Design review of a helical minibinder against a Synechococcales serine hydroxymethyltransferase

The starting design is a 75-residue minibinder that lies against its target mainly through its first helix, with a little support from the second. The target is serine hydroxymethyltransferase from Synechococcales, possibly a single domain of it. All structures and binding effects described here are predictions, not measurements.

Target sequence: MEFLLYLSPQAKEILNQVYLAKYSVSENTGYCRSIKDLFGYADFGKKFVICTKNIVRSDLDLNTYINQTIYHEGVHVAHLCNGYKPFGLARKNMILPAFKLQGVKNSTKASTASTQIEHEAYWMEDKPEKVSYVIQKYCFR

Starting binder sequence: MEMLERTKEFLEMLLEVHARVLARILKSIDEHAASPSDYAKLLKENSKEIEKIIKEMKQLMKEIEEVEKEMEAAQ

A model of the two together, with the target as the first chain:
Amino acid sequence: MEFLLYLSPQAKEILNQVYLAKYSVSENTGYCRSIKDLFGYADFGKKFVICTKNIVRSDLDLNTYINQTIYHEGVHVAHLCNGYKPFGLARKNMILPAFKLQGVKNSTKASTASTQIEHEAYWMEDKPEKVSYVIQKYCFR
Amino acid sequence: MEMLERTKEFLEMLLEVHARVLARILKSIDEHAASPSDYAKLLKENSKEIEKIIKEMKQLMKEIEEVEKEMEAAQ
């Protein structure tokens, strides 16, 4: 798993928490190959996946986008530990730039819960200390 | 104990990946070098990345040692 070379100290901590929550950690699965603009995912099967080849194909900076993807999917791990429900933060204290709001719209299927889930993940993907906090709160009560 | 064991497994996975990538870089240099002086030149060109990987591997080995000490204290 080559993405492990690019971990910030915060991403290392988050991945350890994900691993302690009994998630399998892997890279470039068949699902990654089927969706070229998917950079990572966490699912109900306790899989945590980084789609490094999709990031490389997009000509994006690996250090930045591997770590941002880990933070984003780390939020979804906390969501999954919370019964796949939002934390309730998105409506009160969140401001997203326009390009991230478009990402929320593109990735949701018109479910209000699904929209809030993605909104929270995009809001927290540059705030790794908050990601670590919610994983601890919801996965290790 | 269970969490310490899993943390050790996680750190060992990080160390193994770093070691594999370092070996790949050195093998690539060896395969592309036409002479000992060419090997030295290619090694120098990659030295920043090699030094970064080695530094991280040393840090990981130290962290693994600390977890092992904690596991022994918990027995």

Along the first helix, binder Met3 rests on target Leu20 and Phe140, binder Arg6 and Glu9 hydrogen-bond to target Tyr19, and binder Phe10 lies against target Leu15, Asn16 and Tyr19. Binder Met13, Leu14, Val17, His18 and Val21 cover a largely nonpolar strip formed by target Met1, Leu4 and Leu5. Salt bridges join binder Glu2 to target Lys22, binder Arg24 to target Glu2, and binder Glu63, on the second helix, to target Lys12. Each variant mutates the incumbent, the best design so far, and is judged against it.

The first variant combines p.Lys52Arg, p.Glu56Asn and p.Lys58Pro, and computed binding goes up. Binder Lys52 only grazes target Asn63, whereas arginine hydrogen-bonds to it and lies against target Leu5 and Tyr6. Binder position 56 trades a faint contact with target Lys12 for one with Leu5, and position 58 stays off the interface. Arginine's reach and flat, hydrogen-bonding tip are a plausible cause, though no mutation is isolated. All three enter the incumbent.

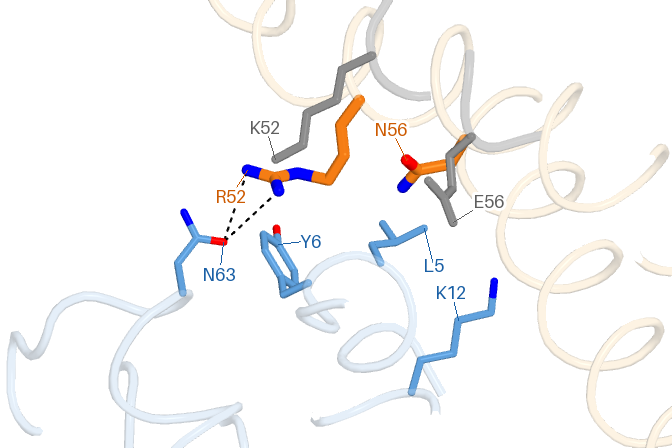
Binder p.Lys52Arg and p.Glu56Asn near target Leu5, Tyr6, Lys12 and Asn63, with old side chains gray, new ones orange and target residues blue. Here and below, any dashes link polar atoms that lie close in one sampled model; the text counts only contacts that most of the models share.

With p.Val21Leu, the modelled interface deteriorates. Leucine meets the same target residues as valine, Glu2 and Leu5, and binder Ile53 gains contact with Leu5. The contacts do not explain the loss, although the longer side chain may fit less comfortably. Valine stays.

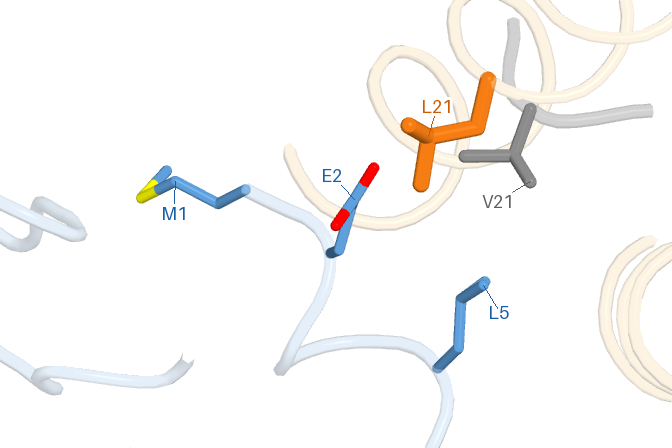
Binder p.Val21Leu beside target Met1, Glu2 and Leu5.

Next come p.Leu14Val, p.His32Gly and p.Glu66Gln, and computed binding goes down sharply. The variant has no reliable placement on the target. Of the original binder residues, only Leu14 touches it, at Leu4 and Lys12, but glycine could also loosen the first helix. The cause is unresolved, and the set is dropped.

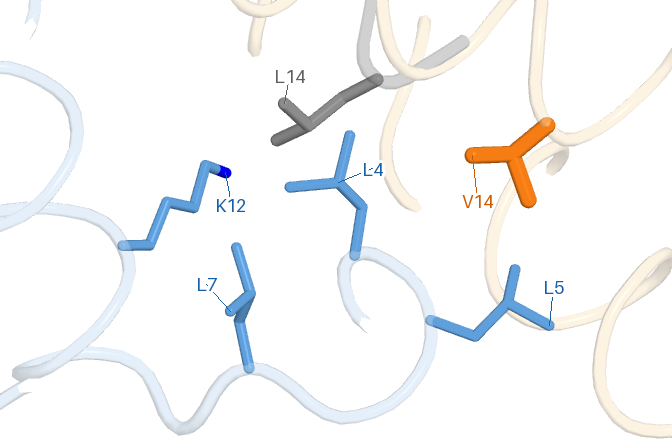
Binder p.Leu14Val, overlaid on the earlier pose, with target Leu4, Leu5, Leu7 and Lys12.

Pairing p.Arg52Leu with p.Glu63Arg makes the modelled interface deteriorate. Binder Leu52 keeps contact with target Tyr6 but loses Leu5 and cannot supply the hydrogen bond to Asn63. At binder position 63, charge reversal removes the salt bridge to target Lys12, which also slips away from binder Leu14. Either mutation could be responsible, and neither is kept.

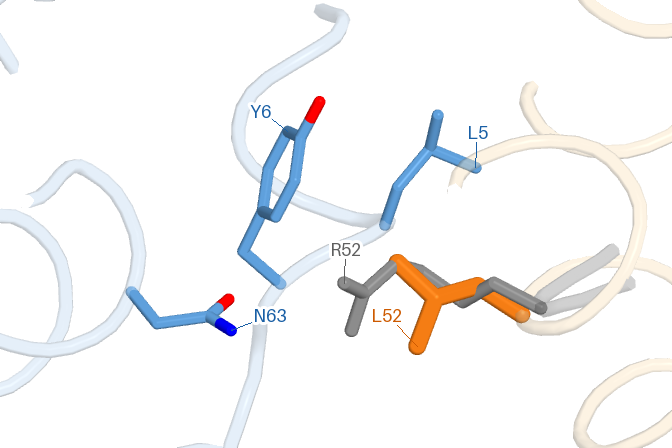
Binder p.Arg52Leu with target Leu5, Tyr6 and Asn63.

When p.Leu14Val is made alone, computed binding goes down steeply. Where leucine lay against target Leu4 and Lys12, there is no longer a dependable pose to inspect. In this sequence the shortening is enough to do the damage, perhaps because the remaining interface cannot make up for the lost reach. The incumbent stands.

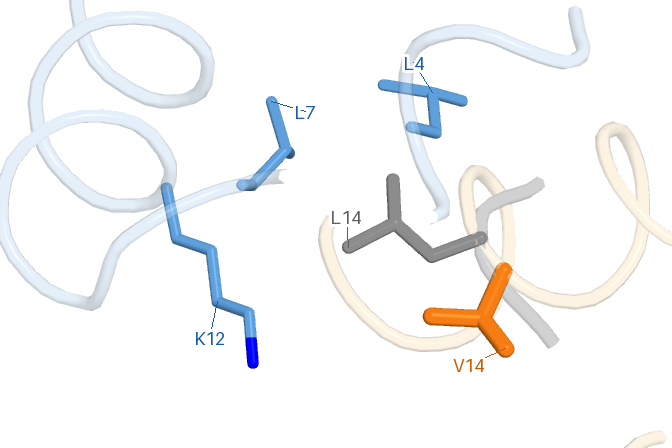
Binder p.Leu14Val near target Leu4, Leu7 and Lys12.

Under p.Glu49Leu, the modelled interface deteriorates greatly. Binder Glu49, on the second helix, hydrogen-bonds to target Tyr6, which a leucine side chain cannot do. That loss may matter here, but the variant's position is too uncertain to confirm it. The mutation is set aside.

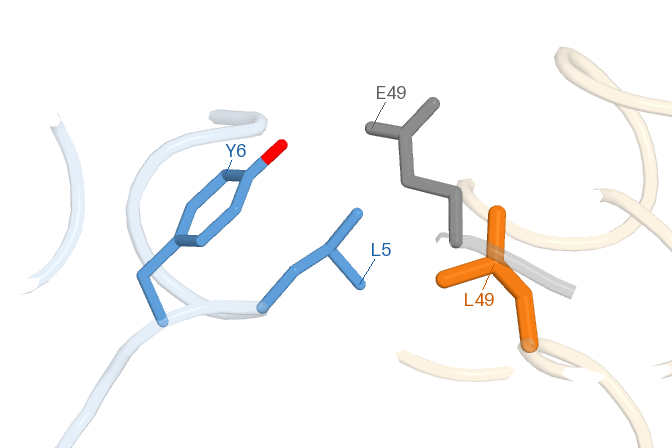
Binder p.Glu49Leu, superposed on the earlier pose, beside target Leu5 and Tyr6.

The following variant joins p.Glu49Leu to p.Glu65Ala, and computed binding goes up. Binder Leu49 brushes target Leu5 and Tyr6 in place of the hydrogen bond, so that bond is evidently dispensable. Binder position 65 has no lasting target contact as either residue, yet it is the only difference from the preceding variant. Alanine may steady the second helix, but the contacts offer no explanation. Both mutations are carried forward.

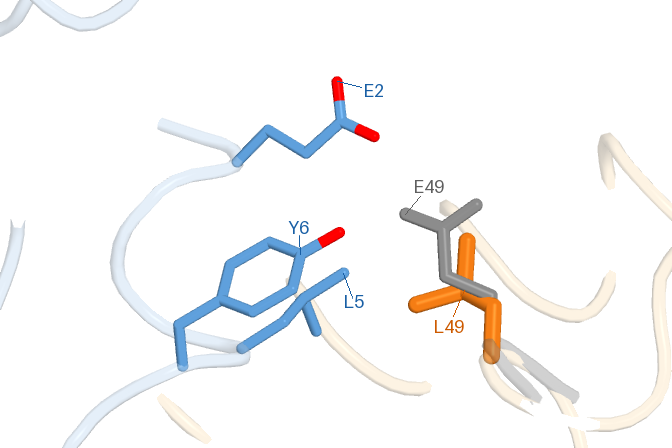
Binder p.Glu49Leu with target Glu2, Leu5 and Tyr6.

For p.Arg6Tyr, p.Glu9Leu and p.Leu60Glu together, computed binding goes down by a wide margin. In the incumbent, binder Arg6 hydrogen-bonds to the backbone of target Tyr19 and lies along Tyr19 and Lys22, despite sharing the lysine's charge. Binder Glu9 also hydrogen-bonds to Tyr19, while binder Leu60 just reaches target Lys12. No trustworthy pose emerges. Disrupting the polar grip on Tyr19 is a reasonable suspect, though untested on its own, and the set is discarded.

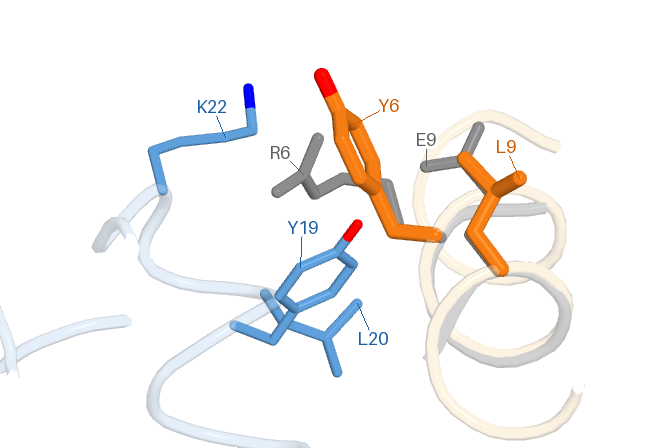
Binder p.Arg6Tyr and p.Glu9Leu near target Tyr19, Leu20 and Lys22.

The modelled interface deteriorates severely with p.Leu14Asp and p.Arg52Gln. Aspartate puts a charge where binder Leu14 meets nonpolar target Leu4, and glutamine has less reach than arginine for spanning target Leu5, Tyr6 and Asn63. Both are plausible liabilities, but the binder cannot be placed with confidence, and neither is retained.

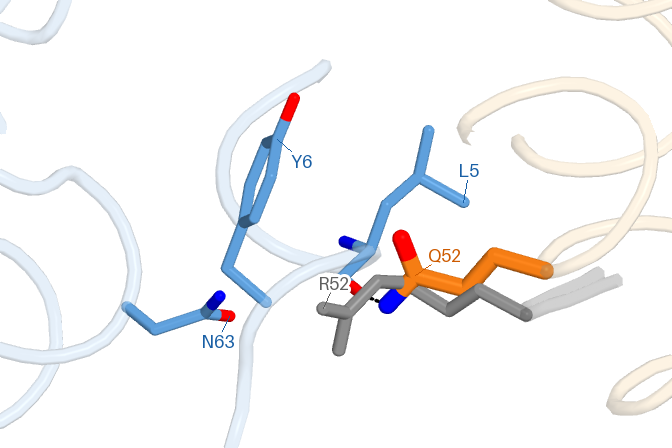
Binder p.Arg52Gln beside target Leu5, Tyr6 and Asn63.

A variant carrying p.Glu9Trp and p.His18Ala sends computed binding far down. Despite its size, binder Trp9 only skims target Tyr19 and loses glutamate's hydrogen bond. Binder Ala18 hardly reaches target Leu5, against which histidine rested, and binder Val17 loses target Leu4. The interface thins in both regions, so the blame cannot be divided. The incumbent is unchanged.

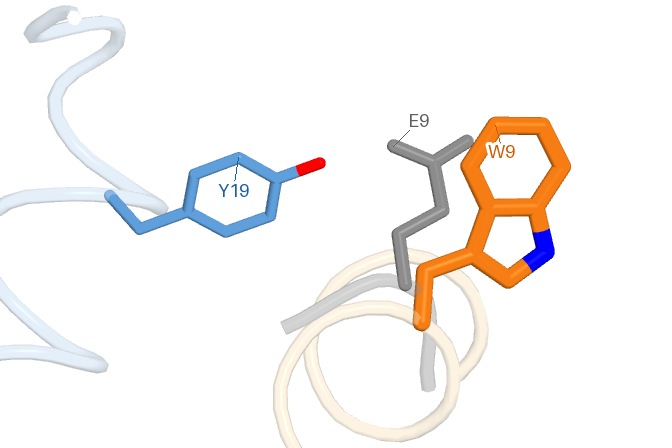
Binder p.Glu9Trp next to target Tyr19.

Combining p.Arg6Tyr, p.Val17Phe and p.His18Val, the modelled interface deteriorates markedly. The mutations replace binder Arg6 at target Tyr19 and Lys22, Val17 at target Leu4, and His18 at target Leu5. Phenylalanine might crowd a space that suits valine, and tyrosine may not reproduce arginine's backbone hydrogen bond. Without a settled pose these remain guesses, and none is kept.

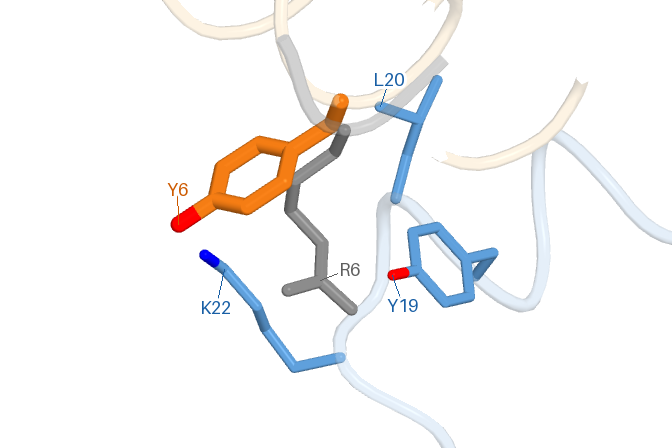
Binder p.Arg6Tyr with target Tyr19, Leu20 and Lys22.

With p.Val17Thr and p.Arg52Gln, computed binding goes down heavily, leaving no credible pose. Threonine resembles valine in shape but brings a hydroxyl to the contact with target Leu4. Glutamine again replaces the arginine that links target Leu5, Tyr6 and Asn63. Both variants containing binder Gln52 fare badly, but each also makes a nonpolar contact polar, so its own cost is unknown. The pair is dropped.

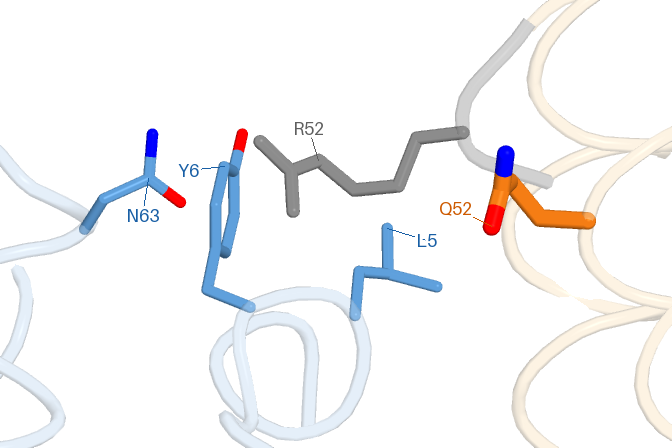
Binder p.Arg52Gln, laid over the earlier pose, near target Leu5, Tyr6 and Asn63.

After p.Pro36Gly and p.Glu45Lys, computed binding is essentially unchanged. Neither position on the binder's second helix holds a steady target contact before or after, which probably explains the indifference. The incumbent remains.

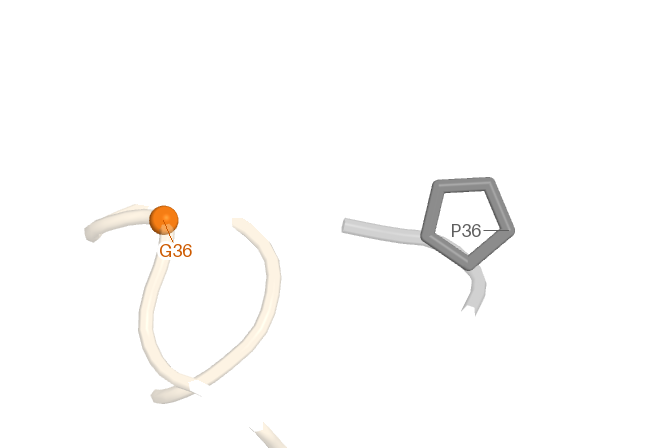
Binder p.Pro36Gly, with the old binder overlaid on the new pose and no target residue near enough to draw.

The set p.His18Arg, p.Leu49Asn and p.Glu63Asp makes the modelled interface deteriorate substantially. The binder shifts on the target. Its Arg18 hydrogen-bonds to target Asn16 instead of resting on Leu5, its Asn49 leaves target Leu5 and Tyr6 to graze Gln136, and its Asp63 hydrogen-bonds to target Tyr19 instead of pairing with Lys12. Binder Met3 also loses target Phe140, and binder Arg52 loses its bond to target Asn63. The new hydrogen bonds apparently do not repay these losses, and the set is not adopted.

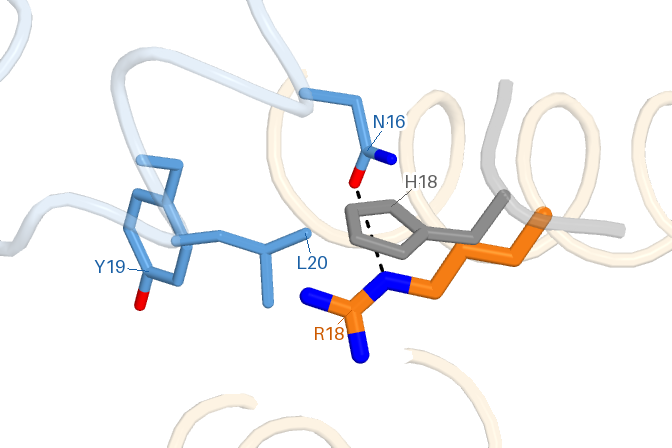
Binder p.His18Arg with target Asn16, Tyr19 and Leu20, the old binder superposed on the new pose.

Now p.Leu14Val is made alone in the incumbent that carries binder Leu49 and Ala65, and computed binding goes up. Valine keeps contact with target Leu4 and gives up Lys12, while binder Thr7 gains contact with target Asn16. The smaller side chain may let the first helix settle a little differently. Since the same mutation was strongly unfavorable before positions 49 and 65 changed, its effect appears to depend on that background, for reasons the contacts do not reveal. It joins the incumbent.

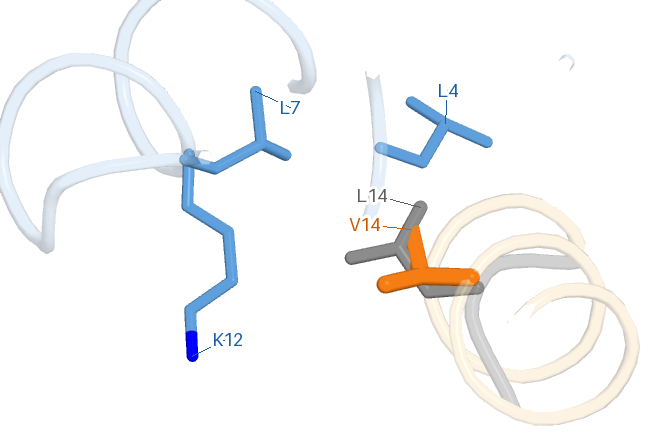
Binder p.Leu14Val among target Leu4, Leu7 and Lys12.

On adding p.Phe10Ile and p.Val21Leu, the modelled interface deteriorates drastically, with no well-defined pose. Binder Phe10 spreads across target Lys12, Leu15, Asn16 and Tyr19, a surface that the smaller, branched isoleucine probably cannot cover. However, binder Leu21, at target Glu2 and Leu5, was already unfavorable alone, so isoleucine cannot take all the blame. Neither is kept.

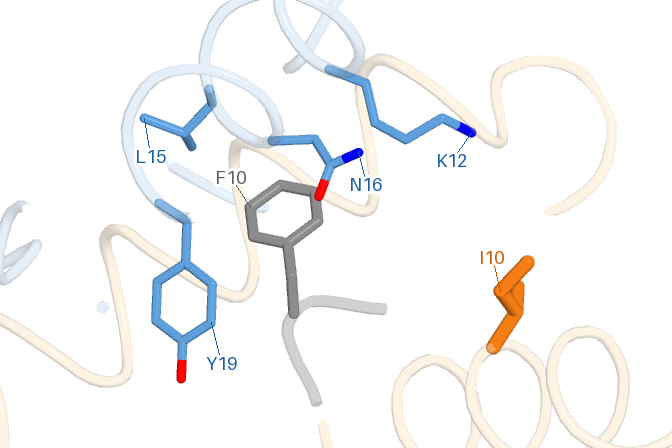
Binder p.Phe10Ile, placed on the earlier pose, with target Lys12, Leu15, Asn16 and Tyr19.

The best design overall carries p.Leu14Val, p.Glu49Leu, p.Lys52Arg, p.Glu56Asn, p.Lys58Pro and p.Glu65Ala. Its computed binding is far above that of the starting design, and its interface is predicted with confidence.

Final binder sequence: MEMLERTKEFLEMVLEVHARVLARILKSIDEHAASPSDYAKLLKENSKLIERIIKNMPQLMKEIAEVEKEMEAAQ

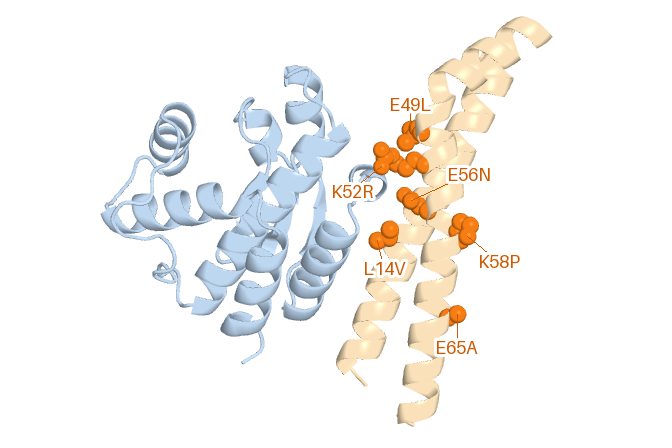
The whole final complex, with the target pale blue, the binder pale orange and side chains that differ from the start as orange spheres.

The predictions favor a binder that covers target Met1, Leu4 and Leu5 with nonpolar side chains: Met13 and compact valines at 14, 17 and 21, with His18 alongside. Val14 is favored only in the background containing Leu49 and Ala65, and Leu49 only together with Ala65. Around target Asn16 and Tyr19, the preferred design offers the broad ring of Phe10 and hydrogen bonds from Thr7, Arg6 and Glu9, while Met3 covers target Leu20 and Phe140. Binder Arg52 supplies a long polar side chain across target Leu5, Tyr6 and Asn63. Binder Glu2, Arg24 and Glu63 provide opposite charges for target Lys22, Glu2 and Lys12, respectively.

The predictions argue against enlarging binder Val21 to leucine. More tentatively, because these changes come only in combinations, they disfavor polar residues facing target Leu4, shortening binder Arg52, reversing the charge of binder Glu63, and replacing binder Arg6, Glu9, Phe10 or His18.